# Side-chain replacements in a nanobody against ArsR2

The target was the arsenic resistance transcriptional regulator ArsR2, from Gammaproteobacteria.

Target sequence: MDESLKLFKALADETRLQLILLLTHGPMCVCDLMSAIDESQPKVSRHLALLRDDNILVGERKGKWVYYELNPDLPENWTQILNIAANTHKDELLQKVSHLNTCETANPQRCN

Starting nanobody, numbered sequentially: EVQLVESGGGLVQAGGSLRLSCVASGIILENGFIAWYRQPPGNERDWVATIGPFLTRYADSVKGRFTVSRDNAKNTLYLQMNSLEPEDTATYYCWDWSNQIWGQGTLVTVSS

In silico complex, binder last:
């Protein structure tokens, strides 16, 4: 019960839910995540730190940016729940990531 | 049971091409999140690409050279690798994130 409650508490915030579901598509830097959800860096970084502290995300610094990805050791029941959520919201997620192509293409140093 | 089996690895000269396959059994790849990772000799696994239900993302180091595709009828994921460089030498793994299953890997060696 404690493990499931940790996941549901993490997901019980619109910003954290959006961040987690975007990361199902692979690693992303903070720059890309900010652009996708249209939120300030302090807000995005605070939520990412909370998710990292709960071991839902892992982060790696590459230059002046931190790249995040979903923890590869998440339990299968958690990844199944997230997979269903990501598919349920796929149209919204697709819209959010369509803007990332412009960001990375126009300025590849943006995530340095 | 449930497994992913990679194939298609081998020795190739720099500038050459190679196509890797990842065949799934016991699970359905459609609507899932499947990734290619690679582990260079003596190094950690690096993300290469992720194909999800509606979006495919690539690491910057392989953009324009590698293409992921999925054949749902054969329950198979492909990685087409063009313009190979010695730095692409690695064991390549497919990973079904939703089901938390890794393949055994297939070795790609790119000679100069």
């Amino acid at each position: 019960m404690d493990e499931s409650l940790k996941l549901f508490k993490a997901l019980a915030d619109e910003t954290r839910l959006q961040l987690i579901l975007l990361l199902t598509h692979g690693p992303m830097c903070v720059c890309d995540l900010m652009s996708a959800i249209d939120e300030s860096q302090p807000k995005v970084s605070r939520h990412l730190a909370l998710l990292r502290d709960d071991n839902i995300l892992v982060g790696e610094r590459k230059g002046k940016w931190v790249y995040y990805e979903l923890n590869p050791d998440l339990p299968e029941n958690w990844t199944q729940i997230l997979n269903i959520a990501a598919n349920t919201h796929k149209d919204e997620l697709l819209q959010k990531v369509s803007h990332l192509n412009t960001c990375e293409t126009a300025n590849p140093q943006r995530c340095n | 049971e449930v497994q992913l089996v990679e194939s298609g690895g081998g020795l190739v000269q720099a500038g050459g091409s190679l196509r890797l396959s990842c065949v799934a059994s016991g699970i359905i790849l459609e609507n899932g999140f499947i990734a290619w990772y690679r582990q260079p000799p003596g190094n950690e696994r690096d993300w290469v690409a992720t194909i999800g239900p509606f979006l495919t993302r690539y690491a910057d180091s392989v953009k324009g050279r590698f293409t992921v595709s999925r054949d749902n009828a054969k329950n198979t994921l492909y990685l087409q690798m063009n313009s190979l460089e010695p730095e692409d030498t690695a064991t390549y793994y497919c990973w079904d994130w939703s089901n938390q299953i890794w393949g055994q890997g297939t070795l790609v060696t790119v000679s100069s």

Every structure and outcome here came from computation, not from experiment.

## Methionine in place of Phe54, phenylalanine in place of Gln100

The mutant with methionine in place of Phe54 and phenylalanine in place of Gln100 showed greatly reduced predicted binding. In the starting design, our reference, Phe54 of CDR2 lay against the target's His25, Lys90, Leu93 and Leu94, while Gln100 of CDR3 touched its Thr79. The mutant could not be placed reliably, so we could blame neither replacement alone.

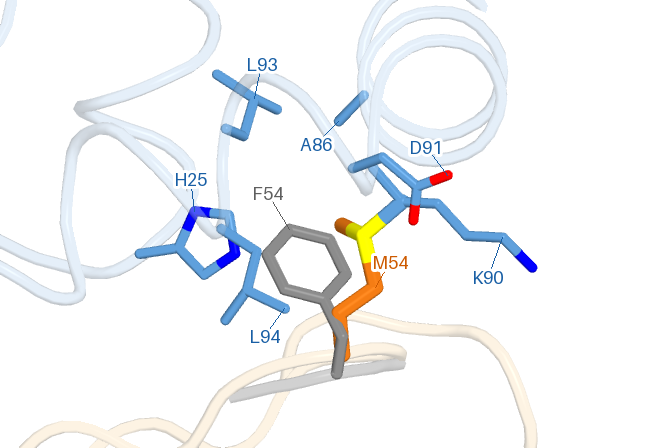
Methionine in place of Phe54 near the target's His25, Lys90 and Leu94, with the old side chain gray, the new one orange and target residues blue. Here and below, any dashes link polar atoms that lie close in one sampled model; a bond that most other predictions lack is treated as absent in the text.

## Histidine in place of Asn99, arginine in place of Gln100

Probably, histidine in place of Asn99 and arginine in place of Gln100 left the binder holding the target more tightly in the model. Histidine kept asparagine's hydrogen bond to the target's Gln80. Where glutamine had rested on Thr79, arginine hydrogen-bonded to the target backbone at Pro72 and Leu74 and lay along Asp73 and Glu76.

A long, positive side chain plausibly suited that acidic stretch, although the two CDR3 replacements were never separated. Both went into the new reference.

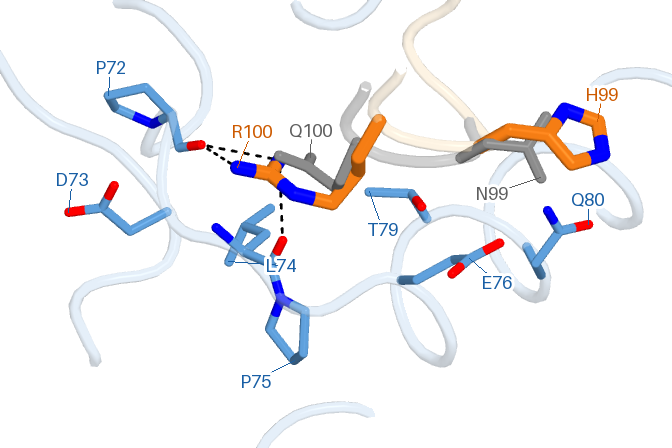
Histidine in place of Asn99 and arginine in place of Gln100, with the target's Pro72, Leu74, Glu76 and Gln80.

## Tyrosine in place of Phe33, proline in place of Leu55

Tyrosine in place of Phe33, with proline in place of Leu55, was expected to lower affinity sharply. Phe33 of CDR1 had met the target's Thr24, His25, Asn83 and Ala86. Leu55 of CDR2 had touched its Val97 and Leu100 and made a backbone hydrogen bond to its His25.

No trustworthy complex emerged. The added hydroxyl may have crowded the site, or proline may have distorted the loop.

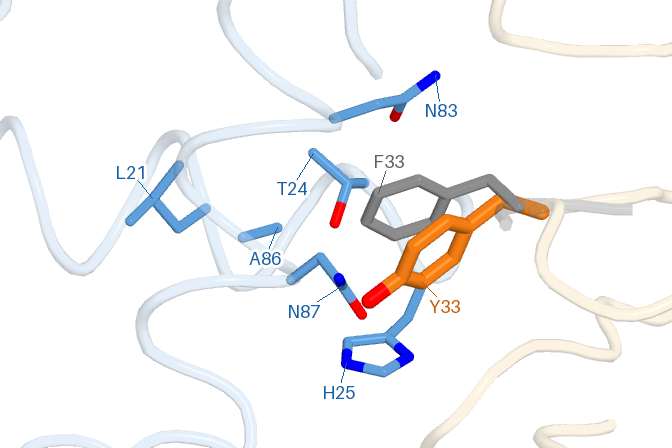
Tyrosine in place of Phe33, with the target's Thr24, His25, Asn83 and Ala86.

## Isoleucine in place of Gly52

The mutant with isoleucine in place of Gly52 showed much weaker predicted binding. This CDR2 glycine had only grazed the target's His25, and the mutant had no dependable binding position. Perhaps the loop needed glycine's small size or backbone freedom.

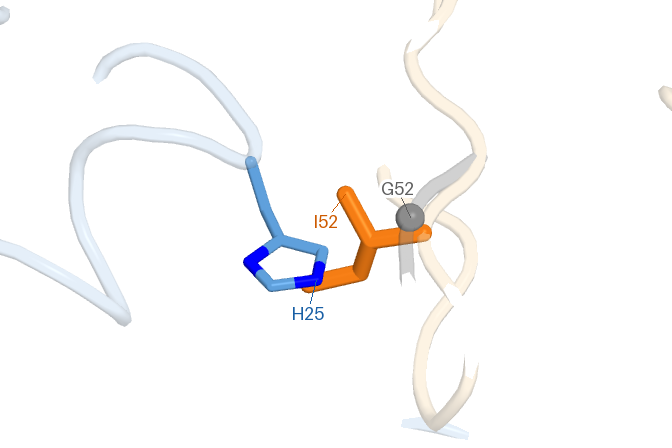
Isoleucine in place of Gly52, laid onto the earlier design's pose beside the target's His25.

## Isoleucine in place of Phe33

Isoleucine in place of Phe33 probably left the binder gripping the target more tightly, as modelled. It kept the ring's contacts with the target's Thr24 and His25 but gave up Asn83 and Ala86. Meanwhile, the binder's Phe54 reached the target's Leu22, and its Ser98 settled against the target's Gln80.

A smaller hydrophobic side chain may have let the neighbouring loops seat better. This mutant became the reference.

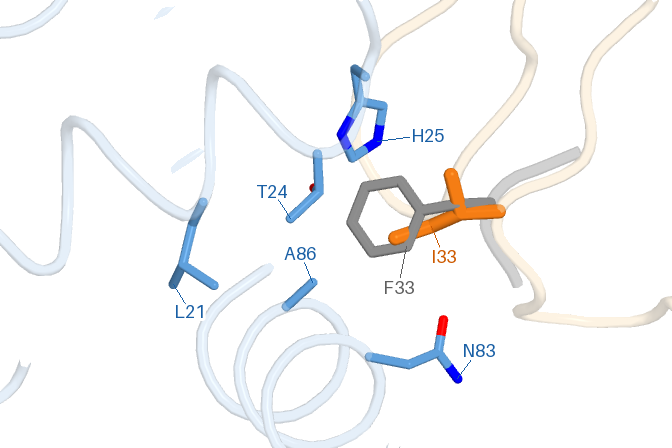
Isoleucine in place of Phe33, with the target's Thr24, His25, Asn83 and Ala86.

## Phenylalanine in place of Trp97

Phenylalanine in place of Trp97 was expected to raise affinity. The smaller CDR3 ring kept tryptophan's contacts with the target's Thr24, Leu70, Thr79 and Leu82, and the residue added a backbone hydrogen bond to Thr79. The binder's Asn31 and Ile33 gained backbone hydrogen bonds to the target's Asn83, though Asn31 lost its bond to Lys90.

Here too, less bulk seemed to allow a closer fit. We carried this mutant forward as the reference.

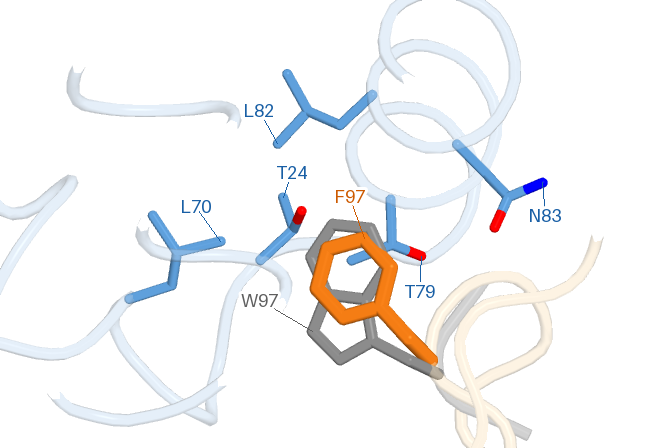
Phenylalanine in place of Trp97, with the target's Thr24, Leu70, Thr79 and Leu82.

## Alanine in place of Ser98

The mutant with alanine in place of Ser98 showed essentially unchanged predicted binding. Like serine, alanine touched the target's Gln80 and Asn83 and made a backbone hydrogen bond to Thr79. The hydroxyl at this CDR3 position thus appeared dispensable, but the reference kept serine.

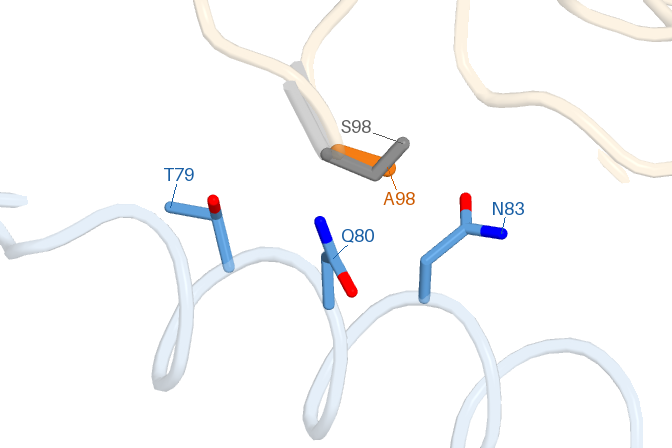
Alanine in place of Ser98, with the target's Thr79, Gln80 and Asn83.

## Leucine in place of Gly32

In the model, leucine in place of Gly32 probably left the binder attached about as tightly. Either residue at this CDR1 position merely brushed the target's Asn83, so the added bulk apparently found little to grip. The reference stayed the same.

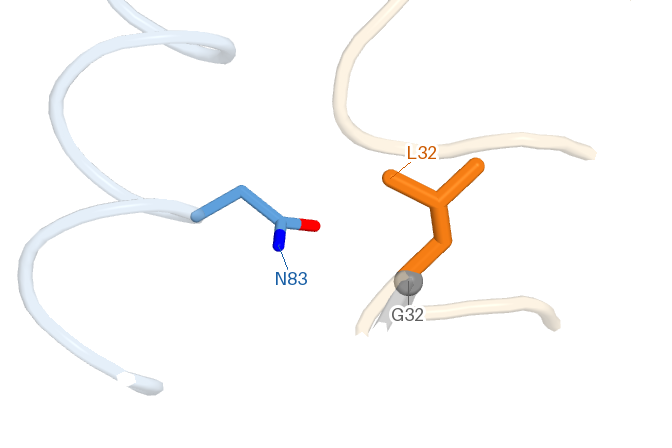
Leucine in place of Gly32, beside the target's Asn83.

## Glutamine in place of Arg57, aspartate in place of Ser98

Glutamine in place of Arg57, with aspartate in place of Ser98, was expected to lower affinity greatly. Arg57 of CDR2 had hydrogen-bonded to the target backbone at His25, Gly26 and Pro27, and Ser98 had sat against the target's Gln80 and Asn83.

The mutant yielded no credible arrangement. Losing arginine's reach and charge could have been responsible, as could pressing a carboxylate against the target helix.

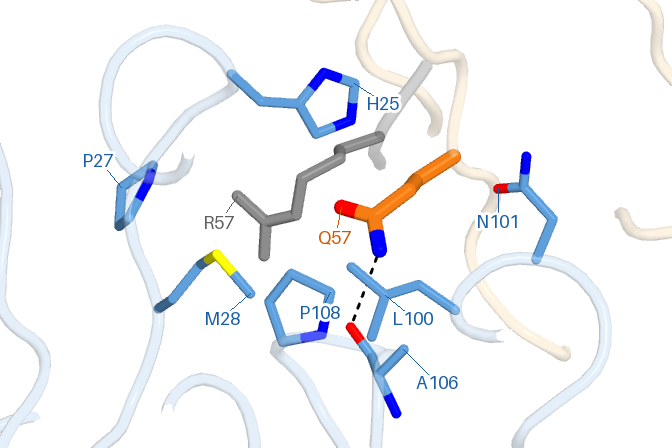
Glutamine in place of Arg57, with the target's His25, Pro27 and Met28.

## Isoleucine in place of Gly52, on the later reference

This mutant, again with isoleucine in place of Gly52, showed greatly reduced predicted binding. This time we could see isoleucine pressing on the target's His25, which glycine had hardly reached. The binder's Ile33 lost His25, its Asn31 lost a backbone hydrogen bond to the target's Asn83, and its Glu44 came near the target's like-charged Glu60.

The branched side chain seemed to shift the binder, costing more than the new contacts repaid.

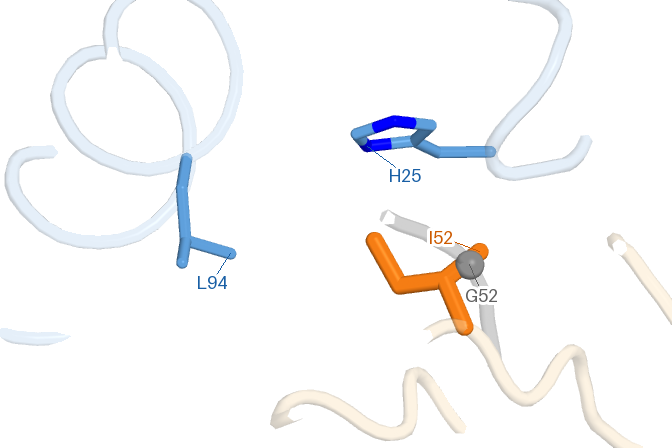
Isoleucine in place of Gly52, with the target's His25 and Leu94.

## Isoleucine in place of Phe54

Isoleucine in place of Phe54 probably left modelled binding about as tight. It retained the target's Leu21, His25, Ala86, Lys90 and Leu93 but lost Leu22, Leu94 and Val97. A new backbone hydrogen bond to His25 may have compensated. This largely hydrophobic patch apparently did not require a ring, though phenylalanine remained in the reference.

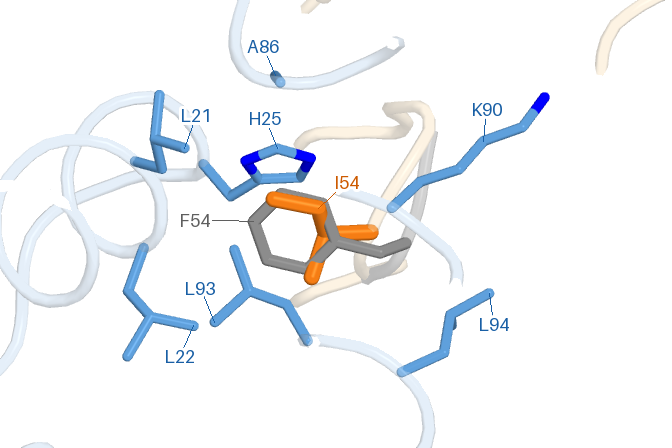
Isoleucine in place of Phe54, with the target's Leu21, His25, Lys90 and Leu93.

## Glutamine in place of Phe54, tyrosine in place of Ser98

Glutamine in place of Phe54, with tyrosine in place of Ser98, was expected to lower affinity. Of phenylalanine's broad patch on the target, glutamine kept only Lys90 and Leu94. Tyrosine preserved serine's contacts and added the target's Ile84.

A polar amide among leucines seemed the likelier cause, but the pairing left that unproven.

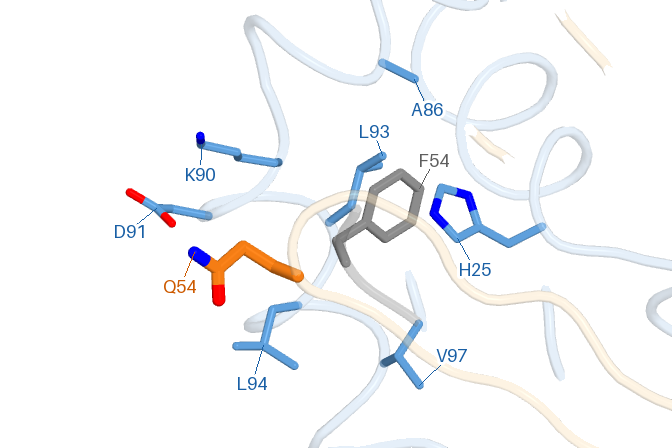
Glutamine in place of Phe54, with the target's His25, Lys90, Leu93 and Leu94.

## Lysine in place of Arg57

The mutant with lysine in place of Arg57 showed roughly unchanged predicted binding. Lysine kept the hydrogen bond to the target backbone at Pro27 and touched Met28, while losing the bonds at His25 and Gly26. A long, positive side chain may have been enough. The reference retained arginine.

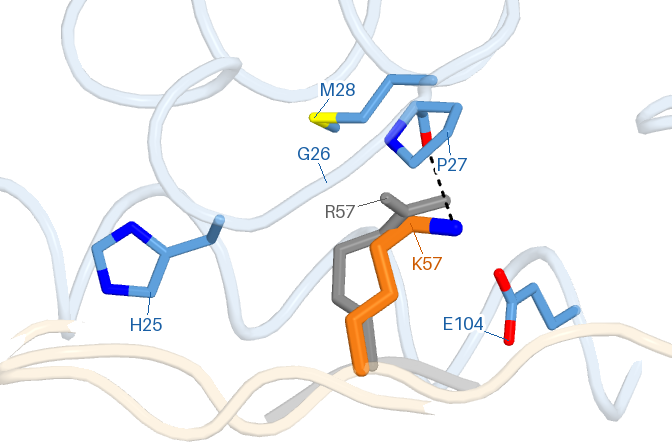
Lysine in place of Arg57, with the target's His25, Gly26, Pro27 and Met28.

## Serine in place of Thr50

Serine in place of Thr50 probably left the modelled complex just about as tight. Both residues at this CDR2 position touched the target's His25, and serine added a hydrogen bond to its backbone. The contacts did not explain why this brought no gain, and threonine stayed.

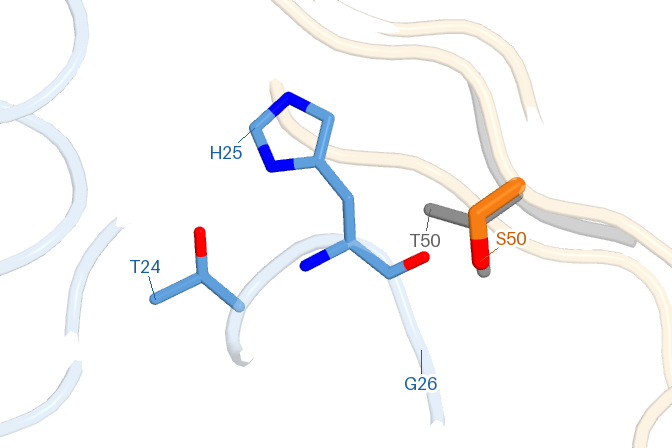
Serine in place of Thr50, with the target's Thr24, His25 and Gly26.

## Methionine in place of Phe97

Methionine in place of Phe97 was expected to leave affinity largely intact. It kept the target's Thr24, Leu70 and Thr79, including the backbone hydrogen bond, and traded Leu82 for Asn83. A flexible hydrophobic chain seemed able to stand in for the ring, but the reference did not change.

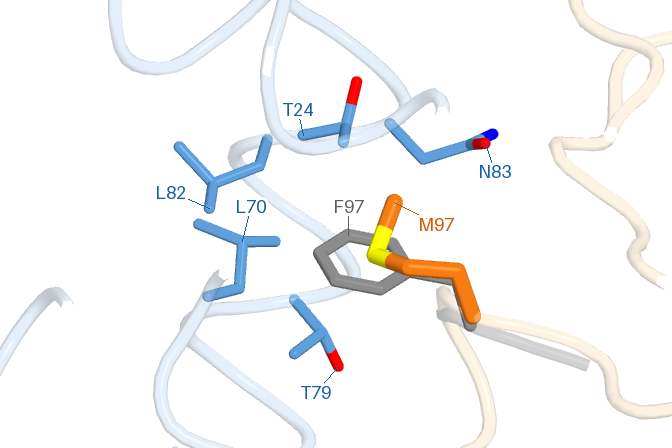
Methionine in place of Phe97, with the target's Thr24, Leu70, Thr79, Leu82 and Asn83.

## Arginine in place of Ile33, leucine in place of Phe54

The mutant with arginine in place of Ile33 and leucine in place of Phe54 showed far weaker predicted binding. Ile33 had fitted against the target's Thr24, His25 and Asn83, and Phe54 had filled the leucine-rich patch. The mutant's position could not be settled.

Since isoleucine had been tolerated at binder position 54, the bulky, charged arginine was the stronger suspect, though it was never tested alone.

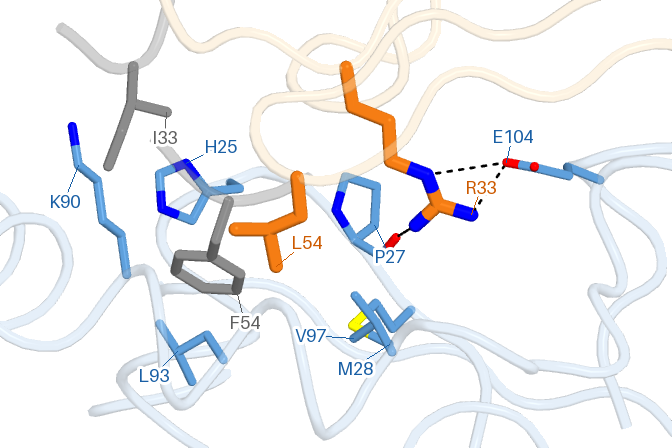
Arginine in place of Ile33 and leucine in place of Phe54, with the target's His25, Lys90 and Leu93.

## What the predictions favored against ArsR2

The best design carried isoleucine in place of Phe33, phenylalanine in place of Trp97, histidine in place of Asn99 and arginine in place of Gln100. Its interface was modelled with confidence, and its predicted binding was far better than at the start.

Final sequence: EVQLVESGGGLVQAGGSLRLSCVASGIILENGIIAWYRQPPGNERDWVATIGPFLTRYADSVKGRFTVSRDNAKNTLYLQMNSLEPEDTATYYCWDFSHRIWGQGTLVTVSS

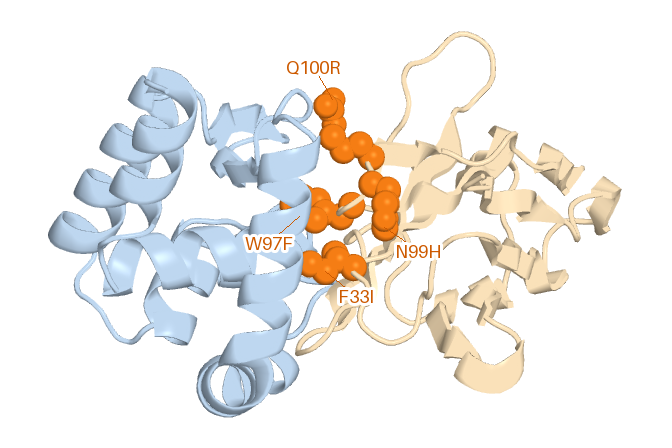
The whole final complex, with the target pale blue, the binder pale orange and the side chains that differ from the start as orange spheres.

The predictions favored hydrophobic side chains of moderate size at three binder positions: isoleucine at 33, against the target's Thr24 and His25; phenylalanine or isoleucine at 54, in the patch around its Leu21 and Leu93; and phenylalanine or methionine at 97, beside its Leu70 and Thr79.

They also favored long, positive side chains that reached the target backbone: arginine or lysine at binder position 57, near Pro27, and arginine at 100, near Pro72 and Leu74. The latter arrived together with His99, which had no clear contact in the final complex. Binder positions 32, 50 and 98 each tolerated a replacement without gain.

The clearest things to avoid were isoleucine's bulk at the binder's Gly52 and the larger original rings at 33 and 97. On evidence from paired replacements alone, the predictions also cautioned against tyrosine or arginine at 33, methionine or glutamine at 54, proline at 55, glutamine at 57, aspartate at 98 and phenylalanine at 100.